Reading substitutions in a nanobody against a gamma-glutamylcyclotransferase family protein

The target is a gamma-glutamylcyclotransferase family protein, or possibly one domain of it, from an unclassified Spirochaetota bacterium. The site is formed mainly by helices and loops, and mixes aromatic and aliphatic side chains with polar and charged ones.

Target sequence: MLLFVYGSLMKHAPNHYVIAQQAKFVAQGTIRAVLYDLGIGFPGAIEDKNAEGVYGEVYELPDSELEGLDQFEGCDPVDKANSLYYRKITEVTTFKKETLKAWVYFLVPSRLKTFTSEKITGGRWQ

Starting nanobody (VHH) binder: QVQLVESGGGLVQAGGSLRLACIASGRTDSIRGMAWFRQAPGKEREFVAAILIKIGKLYYGESVKGRFTISRDNAKNTVYLQMNRLKPEDTAVYFCAAHVLFYGDDDGPVMEQFWGQGTQVTVSS

This is the structural model for those sequences.
């Protein structure tokens, strides 16, 4: 499966270790979302087809890695109401203007109010 | 609230072994994962090892793979780092971290990361 990461799982980010041993880099690109700093060292992206975009990295991983990722992200794939992030196959536009479909962990929108959050202009975590 | 206390650091000769412990207290049933990081003077914090509590999945940094082993004693809320074949470049302050998911009354889960104060490991040549 393909996974798009835009926050703490990126190559030089603190939690990249969650994917590092199994991941093969594919591309850099963007998704249509608004990026928020959640004030706890992690960002959250909220889907928005009209947004300028969120920068990230696409990796190929074995499908077996999804269980560990769901646990790490606080994602229950059958119960979004009890999730911090939900995952969705999402269109990624690469820097070469090609389209890929990848899993993305989006923040459940109602969770935004539980943080002291700030929108990140430019859509890049750093 | 989760509190983490590291122990087991010290001075050891190159080629030797140490075992670090991280004891968690407070709302320990909310812990999703525990990890060890290290930081040498003038360097960025480096990932060492981690364990996802529910599924028991283990992760290791490339520089320690094959030499270090992470494990846990769930009954004691303790995670261990067994460090074998230590090298001078393993000299650092070792930090325990906990990845925690709290369920609030109104709005579902909130994520937080807690850190210990660190324990010094010094490997002499």
């Amino acid at each position: 499966m393909l996974l798009f990461v835009y926050g703490s799982l990126m190559k030089h980010a603190p939690n990249h270790y969650v994917i590092a041993q199994q991941a093969k880099f594919v591309a850099q690109g963007t998704i249509r979302a608004v990026l928020y700093d959640l004030g706890i060292g992690f960002p959250g992206a909220i889907e928005d087809k009209n947004a300028e975009g969120v920068y990230g990295e696409v990796y190929e991983l074995p499908d077996s890695e999804l269980e560990g990722l769901d646990q790490f992200e606080g994602c229950d794939p059958v119960d979004k109401a009890n999730s911090l992030y939900y995952r969705k196959i999402t269109e990624v536009t690469t820097f070469k203007k090609e389209t890929l479909k990848a899993w993305v962990y989006f923040l459940v929108p109602s969770r935004l109010k539980t943080f002291t959050s700030e929108k990140i202009t430019g859509g890049r975590w750093q | 609230q989760v509190q983490l206390v590291e122990s087991g650091g010290g001075l050891v000769q190159a080629g030797g072994s140490l075992r670090l412990a991280c004891i968690a207290s407070g709302r320990t049933d909310s812990i999703r994962g525990m990890a060890w990081f290290r930081q040498a003077p003038g360097k960025e914090r480096e990932f060492v090892a981690a364990i996802l509590i529910k599924i028991g999945k283990l992760y290791y940094g490339e520089s320690v793979k094959g030499r270090f082993t992470i494990s846990r004693d769930n009954a004691k809320n303790t995670v261990y780092l067994q460090m074998n074949r230590l090298k001078p470049e393993d000299t650092a302050v070792y930090f325990c971290a906990a990845h925690v998911l709290f369920y609030g009354d109104d709005d579902g889960p909130v994520m937080e990361q807690f850190w210990g104060q660190g324990t010094q490991v010094t490997v002499s040549s």

Residues are numbered sequentially along each chain, without an antibody scheme. All structures are computed, and every effect comes from comparing predicted interfaces rather than from measurement.

At the start, binder Phe37, Phe47, Ala50 and Tyr59 gather around target Tyr17. The binder's CDR2 loop lies along target Glu65 to Gly68, while CDR3 reaches target Phe42, Phe72, Leu84 and Phe115. Each variant is made from, and compared with, the reference: the best design so far. Substitutions always refer to the binder.

1. Problem: Binder Lys54 (CDR2) grazes target Gln71. In CDR3, Leu101 packs against target Gly74 and Leu84, and Gly108 grazes target Arg111. Judge p.Lys54His/p.Leu101Gln/p.Gly108Gln: does predicted binding drop? Solution: Yes, it drops. No reliable pose emerges, so the new contacts are unknown. Making a packed leucine polar may contribute, but the substitutions cannot be separated.

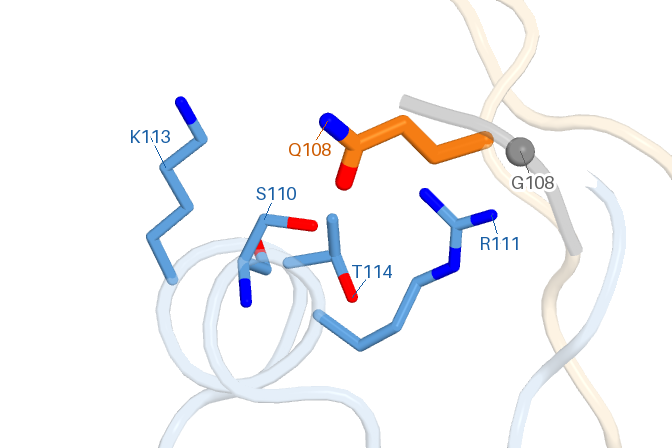
Position 108 in p.Gly108Gln near target Ser110, Arg111, Lys113 and Thr114, with the old side chain gray, the new one orange and target residues blue. These views use one predicted model apiece and draw its polar contacts as dashes; a bond that most other predictions lack is treated as absent in the text.

2. Problem: Binder Ile55 (CDR2) rests on target Glu67. Binder Asp107 (CDR3) touches target Thr114 and hydrogen-bonds through its backbone to target Arg111, which Gly108 skims. Is p.Ile55His/p.Asp107Tyr/p.Gly108Arg predicted to retain less affinity than the reference? Solution: Yes, less. The placement is again uncertain, though an added arginine near target Arg111 could be unfavorable.

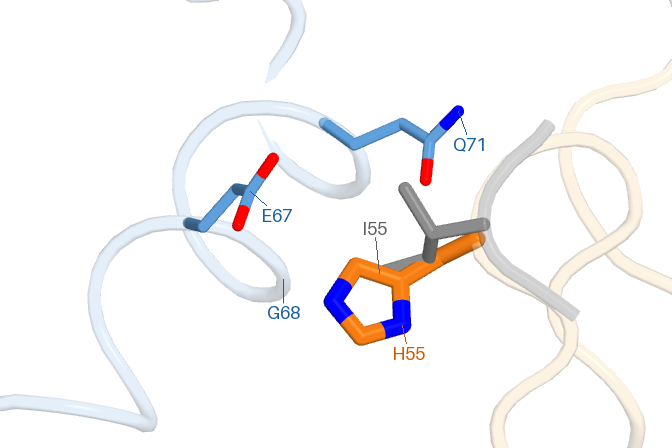
The p.Ile55His substitution with target Glu67, Gly68 and Gln71.

3. Problem: Binder Arg32 (CDR1) hydrogen-bonds through its backbone to target Gln71. Is p.Arg32Asn expected to increase affinity? Solution: Yes, an increase is expected. Asn32 keeps that bond, packs against target Gln71 and also bonds to its backbone. Binder Lys54 settles onto target Gln71, and binder Val110 onto target Thr114. The short amide probably fits this close approach better than arginine. This variant becomes the reference.

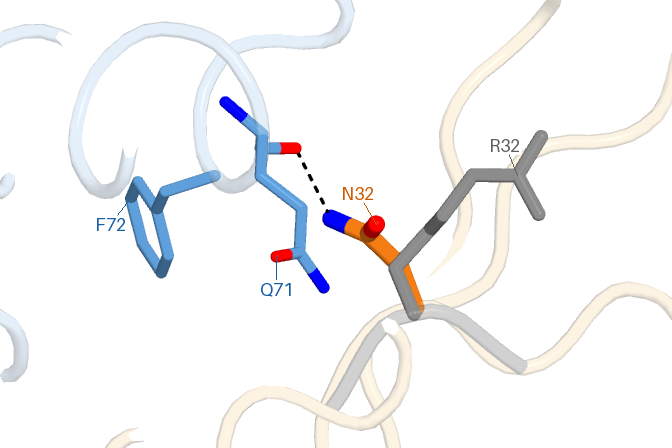
The p.Arg32Asn substitution with target Gln71 and Phe72.

4. Problem: Binder Gly108 (CDR3) only brushes target Ala81 and Arg111. Does p.Gly108Leu leave predicted affinity intact? Solution: No, it drops. Leu108 packs against target Arg111 and Thr114, but binder Asp107 loses its backbone bond to the former and binder Val110 leaves the latter. Glycine may permit a loop shape that leucine disturbs.

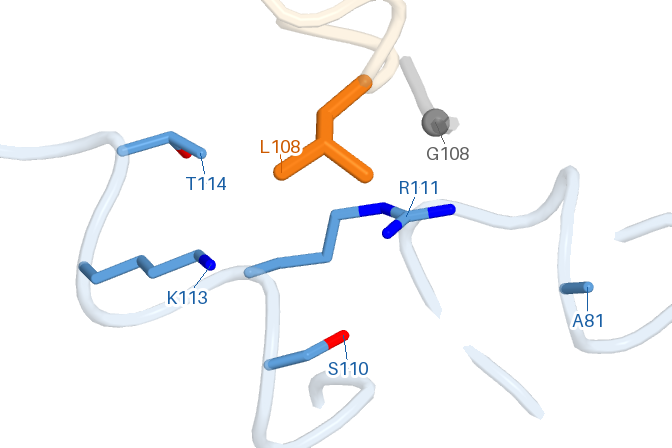
The p.Gly108Leu substitution with target Ala81, Arg111 and Thr114.

5. Problem: Binder Met111 (CDR3) lies against target Phe42, Glu73 and Leu84. In brief, what is the expected effect of p.Met111Arg on binding? Solution: Essentially none. The arginine packs against target Ile40, Phe42 and Leu84, bonds to the target Phe72 backbone and forms a salt bridge with target Glu73. Binder Val110 loses target Thr114. The cost of burying a charge may offset the gains, and the reference stands.

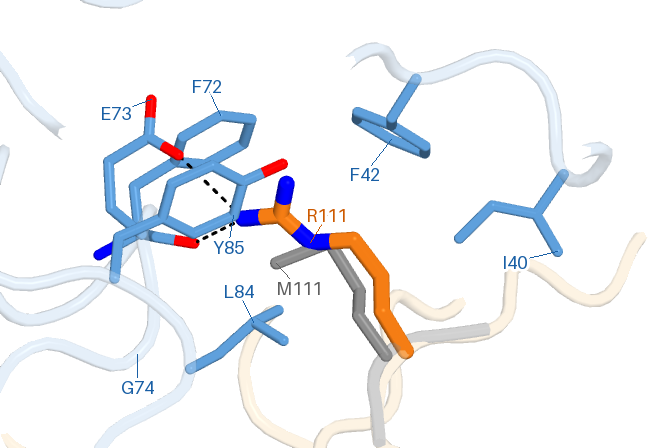
The p.Met111Arg substitution with target Phe42, Phe72, Glu73 and Leu84.

6. Problem: In CDR3, binder Tyr103 grazes target Asn82, Gln113 grazes target Phe42, and Met111 sits as before. Judge p.Tyr103Arg/p.Met111Arg/p.Gln113Glu: does predicted binding drop? Solution: No, it climbs. Binder Arg111 pairs with target Glu73 and packs against target Phe42 and Leu84. Binder Glu113 bonds to target Asn15 and touches target Phe42, while Arg103 finds no stable partner. Since p.Met111Arg alone is neutral, the gain seems to need at least one companion substitution. All three enter the reference.

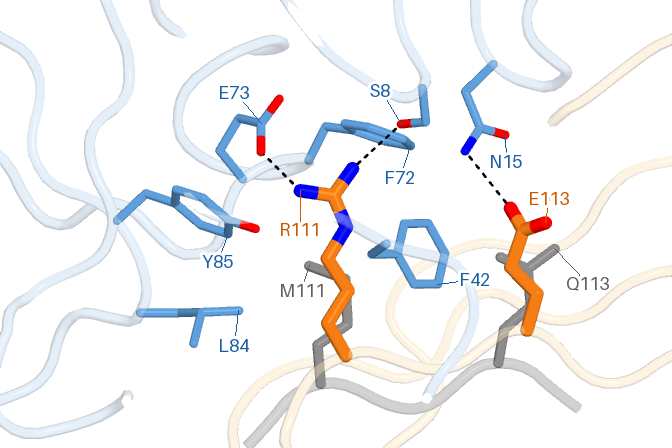
The p.Met111Arg/p.Gln113Glu substitutions with target Asn15, Phe42, Glu73 and Leu84.

7. Problem: Binder Ile55 (CDR2) now packs and backbone-bonds to target Gln71. In CDR3, His99 touches target Phe42 and Phe72, bonding to the latter's backbone, and Arg111 pairs with target Glu73. Is p.Ile55Val/p.His99Tyr/p.Arg111Lys predicted to retain less affinity? Solution: Yes, far less. Each replacement keeps its predecessor's contacts, and binder Asn32 gains a bond to target Gln71, although binder Val110 leaves target Phe115. The contacts do not explain so large a fall.

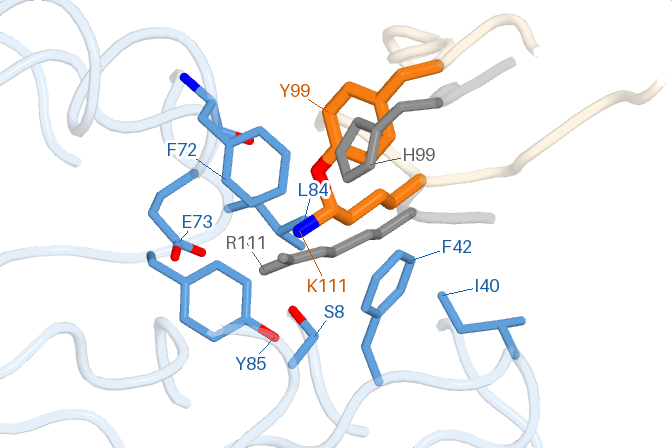
The p.His99Tyr/p.Arg111Lys substitutions with target Phe42, Phe72, Glu73 and Leu84.

8. Problem: Binder Lys54 (CDR2) rests on target Gln71. In CDR3, Val110 meets target Phe115, and Glu113 reaches target Asn15 and Phe42. Is p.Lys54Arg/p.Val110Ile/p.Glu113Asp expected to increase affinity? Solution: No, a decrease is expected. Ile110 keeps its packing, but Arg54 only skims target Gln71 and Asp113 has no lasting contact. Aspartate may be too short, though its share of the loss is unknown.

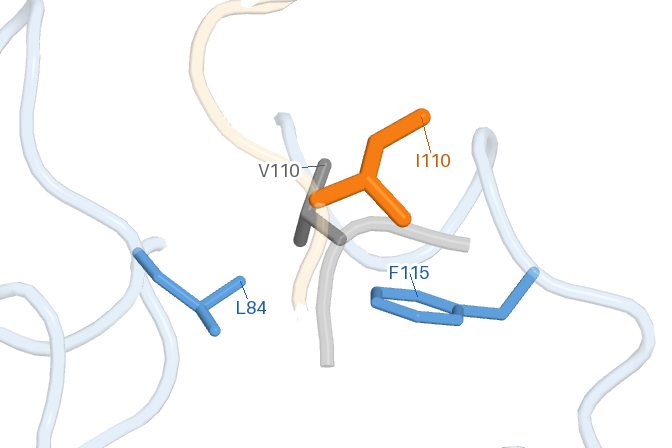
The p.Val110Ile substitution with target Leu84 and Phe115.

9. Problem: Binder Pro109 (CDR3) touches the target in the starting design but has no steady contact in the reference. Does p.Pro109Leu leave predicted affinity unchanged? Solution: No, it rises. Leu109 packs against target Gly74, Ser83 and Leu84. Binder Asp106 also gains a salt bridge with target Arg111 and a hydrogen bond to target Thr114. Leucine probably fills this patch while freeing the backbone from proline's ring. This variant becomes the reference.

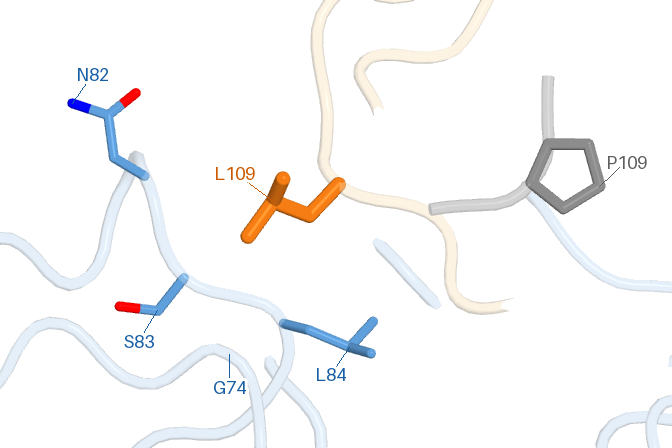
The p.Pro109Leu substitution, with the old binder overlaid on the new pose, near target Gly74, Asn82, Ser83 and Leu84.

10. Problem: Binder Ile55 (CDR2) lies against target Glu67 and Gln71, with a backbone bond to the latter. What is the expected effect of p.Ile55Leu on binding? Solution: Essentially none. Leucine reproduces these contacts, suggesting that either branching pattern fits. The reference keeps isoleucine.

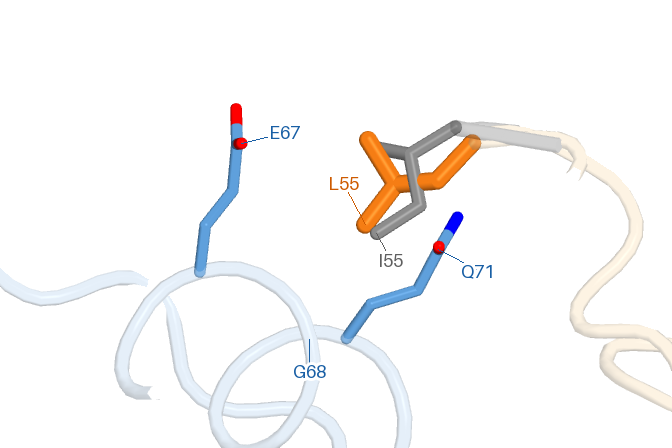
The p.Ile55Leu substitution with target Glu67, Gly68 and Gln71.

11. Problem: Binder Phe102 (CDR3) has no consistent target partner. Judge p.Phe102Tyr: does predicted binding drop? Solution: No, it holds steady. Tyrosine finds no partner either, so its hydroxyl presumably adds nothing to the interface. The reference is unchanged.

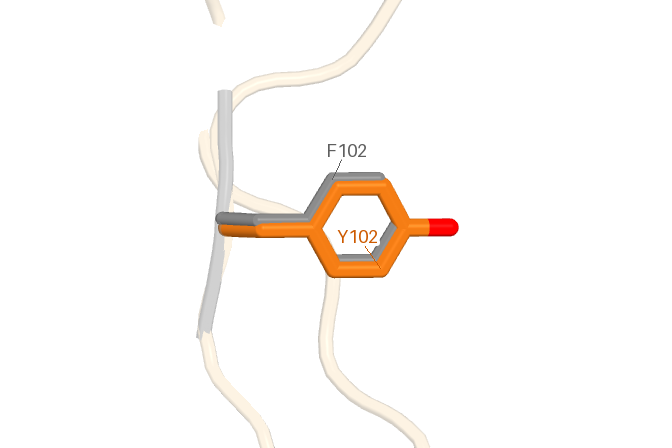
The p.Phe102Tyr substitution, with no target residue close enough to draw.

12. Problem: Binder Leu52 (CDR2) packs against target Gly68, Gln71 and Phe72. In CDR3, Arg111 pairs with target Glu73, and Glu113 now only brushes target Asn15 and Phe42. Is p.Leu52Pro/p.Arg111Glu/p.Glu113Ser predicted to retain less affinity? Solution: Yes, far less, and no dependable pose remains. Glutamate could repel target Glu73 and proline could distort CDR2, but neither is tested alone.

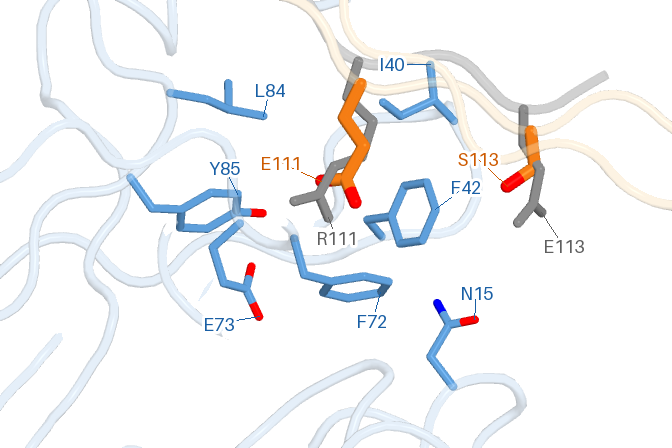
The p.Arg111Glu/p.Glu113Ser substitutions with target Asn15, Phe42, Glu73 and Leu84.

13. Problem: Binder Asp106 (CDR3) forms a salt bridge with target Arg111 and a hydrogen bond to target Thr114. Is p.Asp106Trp expected to increase affinity? Solution: No, a large decrease is expected. Tryptophan makes no stable contact. Binder Asp107 regains its backbone bond to target Arg111 and binder Arg111 touches target Phe72, but binder Arg103 now lies near target Arg111. Trading charge attraction for repulsion likely explains the loss.

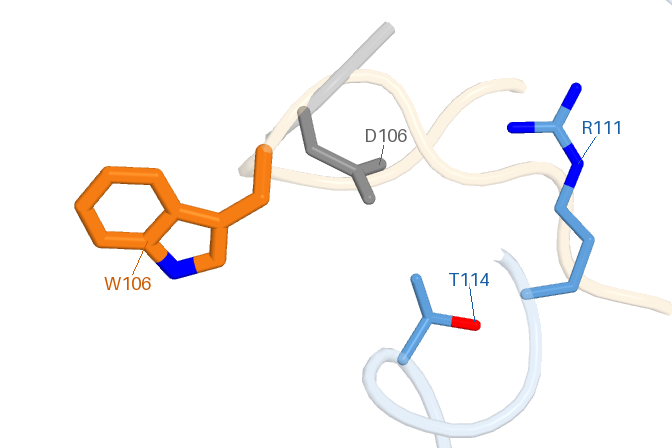
The p.Asp106Trp substitution with target Arg111 and Thr114.

14. Problem: Binder Gly108 (CDR3) still skims target Arg111, now with Leu109 beside it. Does p.Gly108Leu leave predicted affinity intact in this setting? Solution: No, it drops. Leu108 again packs against target Arg111 and Thr114, while binder Asp106 loses its bonds to both. As in variant 4, added bulk seems to displace more valuable polar contacts.

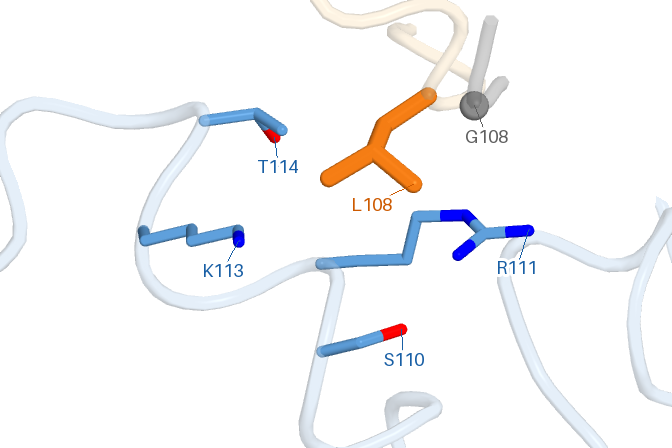
The p.Gly108Leu substitution with target Ser110, Arg111, Lys113 and Thr114.

15. Problem: Binder Asp106 (CDR3) engages target Arg111 and Thr114 through polar bonds. What is the expected effect of p.Asp106Tyr on binding? Solution: Binding is expected to diminish. Tyrosine packs against target Lys113 and Thr114, which may explain why it costs less than tryptophan. Neither ring replaces the negative charge.

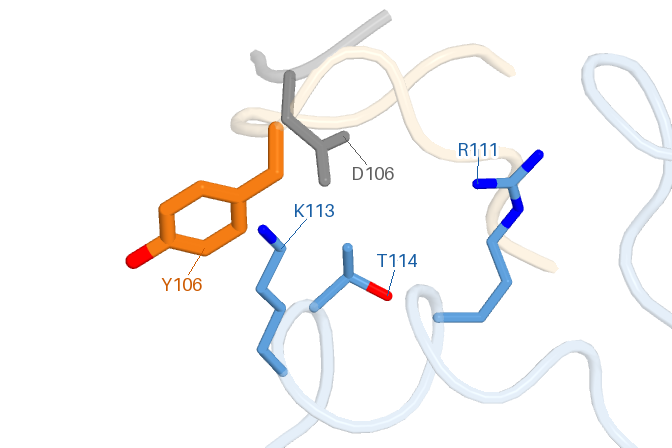
The p.Asp106Tyr substitution with target Arg111, Lys113 and Thr114.

16. Problem: Binder Leu52 (CDR2) covers target Gly68, Gln71 and Phe72. Judge p.Leu52Asp: does predicted binding drop? Solution: Yes, it drops. Aspartate only grazes target Gln71. Binder Ile55 loses its packing, and binder Arg103 loses a bond to target Asn82. New contacts from the binder to target Pro14, Gly74 and Asn82 do not compensate. A short, charged side chain probably suits this largely nonpolar patch poorly.

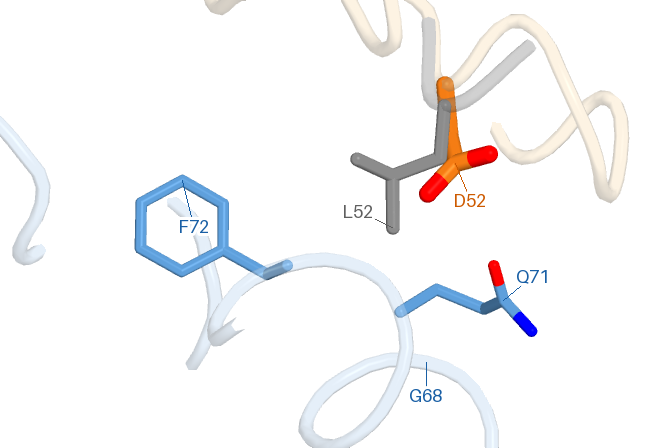
The p.Leu52Asp substitution with target Gly68, Gln71 and Phe72.

17. Problem: In CDR2, binder Ala50 touches target Tyr17, and Leu52 covers target Gly68, Gln71 and Phe72. Binder Gly108 (CDR3) brushes target Arg111. Is p.Ala50Val/p.Leu52Asn/p.Gly108Thr predicted to retain less affinity? Solution: Yes, far less, with no trustworthy placement. A polar residue at 52 and added bulk at 108 echo earlier losses, while valine's contribution is unknown.

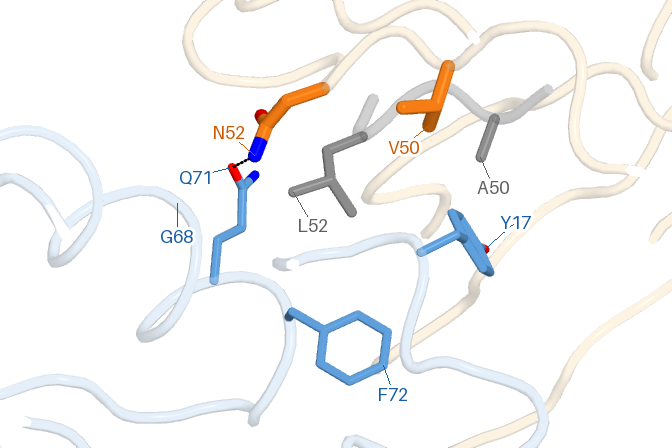
The p.Ala50Val/p.Leu52Asn substitutions with target Tyr17, Gly68, Gln71 and Phe72.

18. Problem: Binder Asn32 (CDR1) bonds to the target Gln71 backbone, Tyr59 (CDR2) packs against target Tyr17 and Val18, and Asp106 (CDR3) engages target Arg111 and Thr114. Is p.Asn32Ile/p.Tyr59Leu/p.Asp106Glu expected to increase affinity? Solution: No, a large decrease is expected. Ile32 swaps the bond for packing against target Phe72, Leu59 keeps only target Tyr17, and Glu106 has no steady partner. Binder Leu52 and Ile55 also lose packing, although Leu101 gains target Gly74. Charge alone may not suffice at 106, but no single substitution can be blamed.

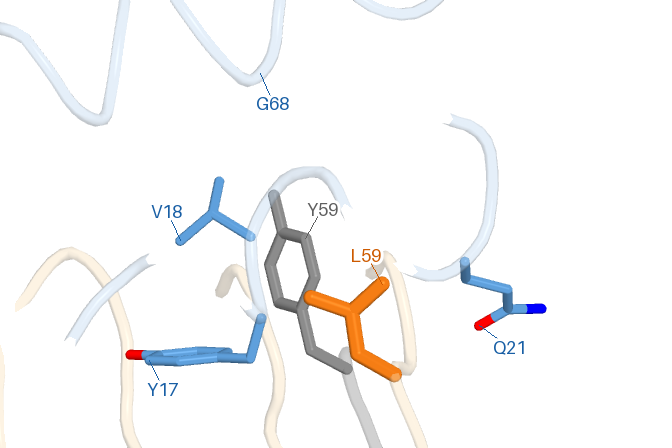
The p.Tyr59Leu substitution with target Tyr17, Val18, Gln21 and Gly68.

The best design overall is variant 9, carrying p.Arg32Asn/p.Tyr103Arg/p.Pro109Leu/p.Met111Arg/p.Gln113Glu. It is predicted to bind far better than the starting nanobody, with a confidently modelled interface.

Final sequence: QVQLVESGGGLVQAGGSLRLACIASGRTDSINGMAWFRQAPGKEREFVAAILIKIGKLYYGESVKGRFTISRDNAKNTVYLQMNRLKPEDTAVYFCAAHVLFRGDDDGLVREEFWGQGTQVTVSS

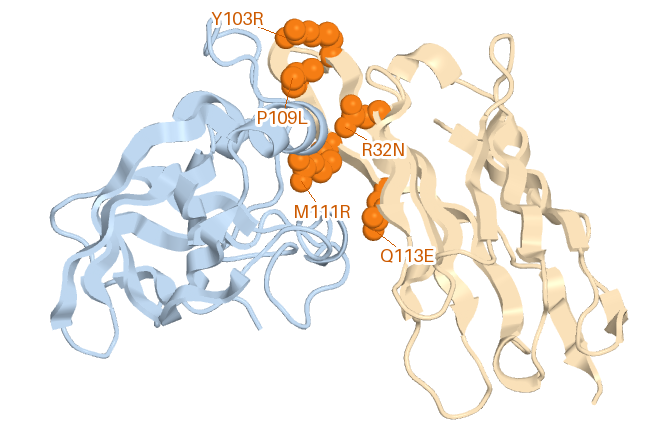
The whole final complex, with the target pale blue, the binder pale orange and side chains that differ from the start as orange spheres.

Against this target, the predictions favor hydrophobic packing supported by well-placed polar groups. Single substitutions give the clearest support for a short amide at binder 32 beside target Gln71, leucine at 52 over target Gly68 and Phe72, aspartate at 106 facing target Arg111 and Thr114, and leucine at 109 against target Gly74, Ser83 and Leu84. Binder 55 accepts isoleucine or leucine. Arginine at binder 111 pairs with target Glu73, but brings a gain only alongside the substitutions at 103 and 113.

The modelled interface also retains binder Phe37, Phe47, Ala50 and Tyr59 around target Tyr17, His99 against target Phe72, Lys57 paired with target Glu65, and the Tyr60 backbone bonded to target Gln21, though none is tested alone. The predictions disfavor an acid at binder 52, aromatic rings at 106 and bulk in place of Gly108, where extra packing comes at the expense of neighboring polar bonds.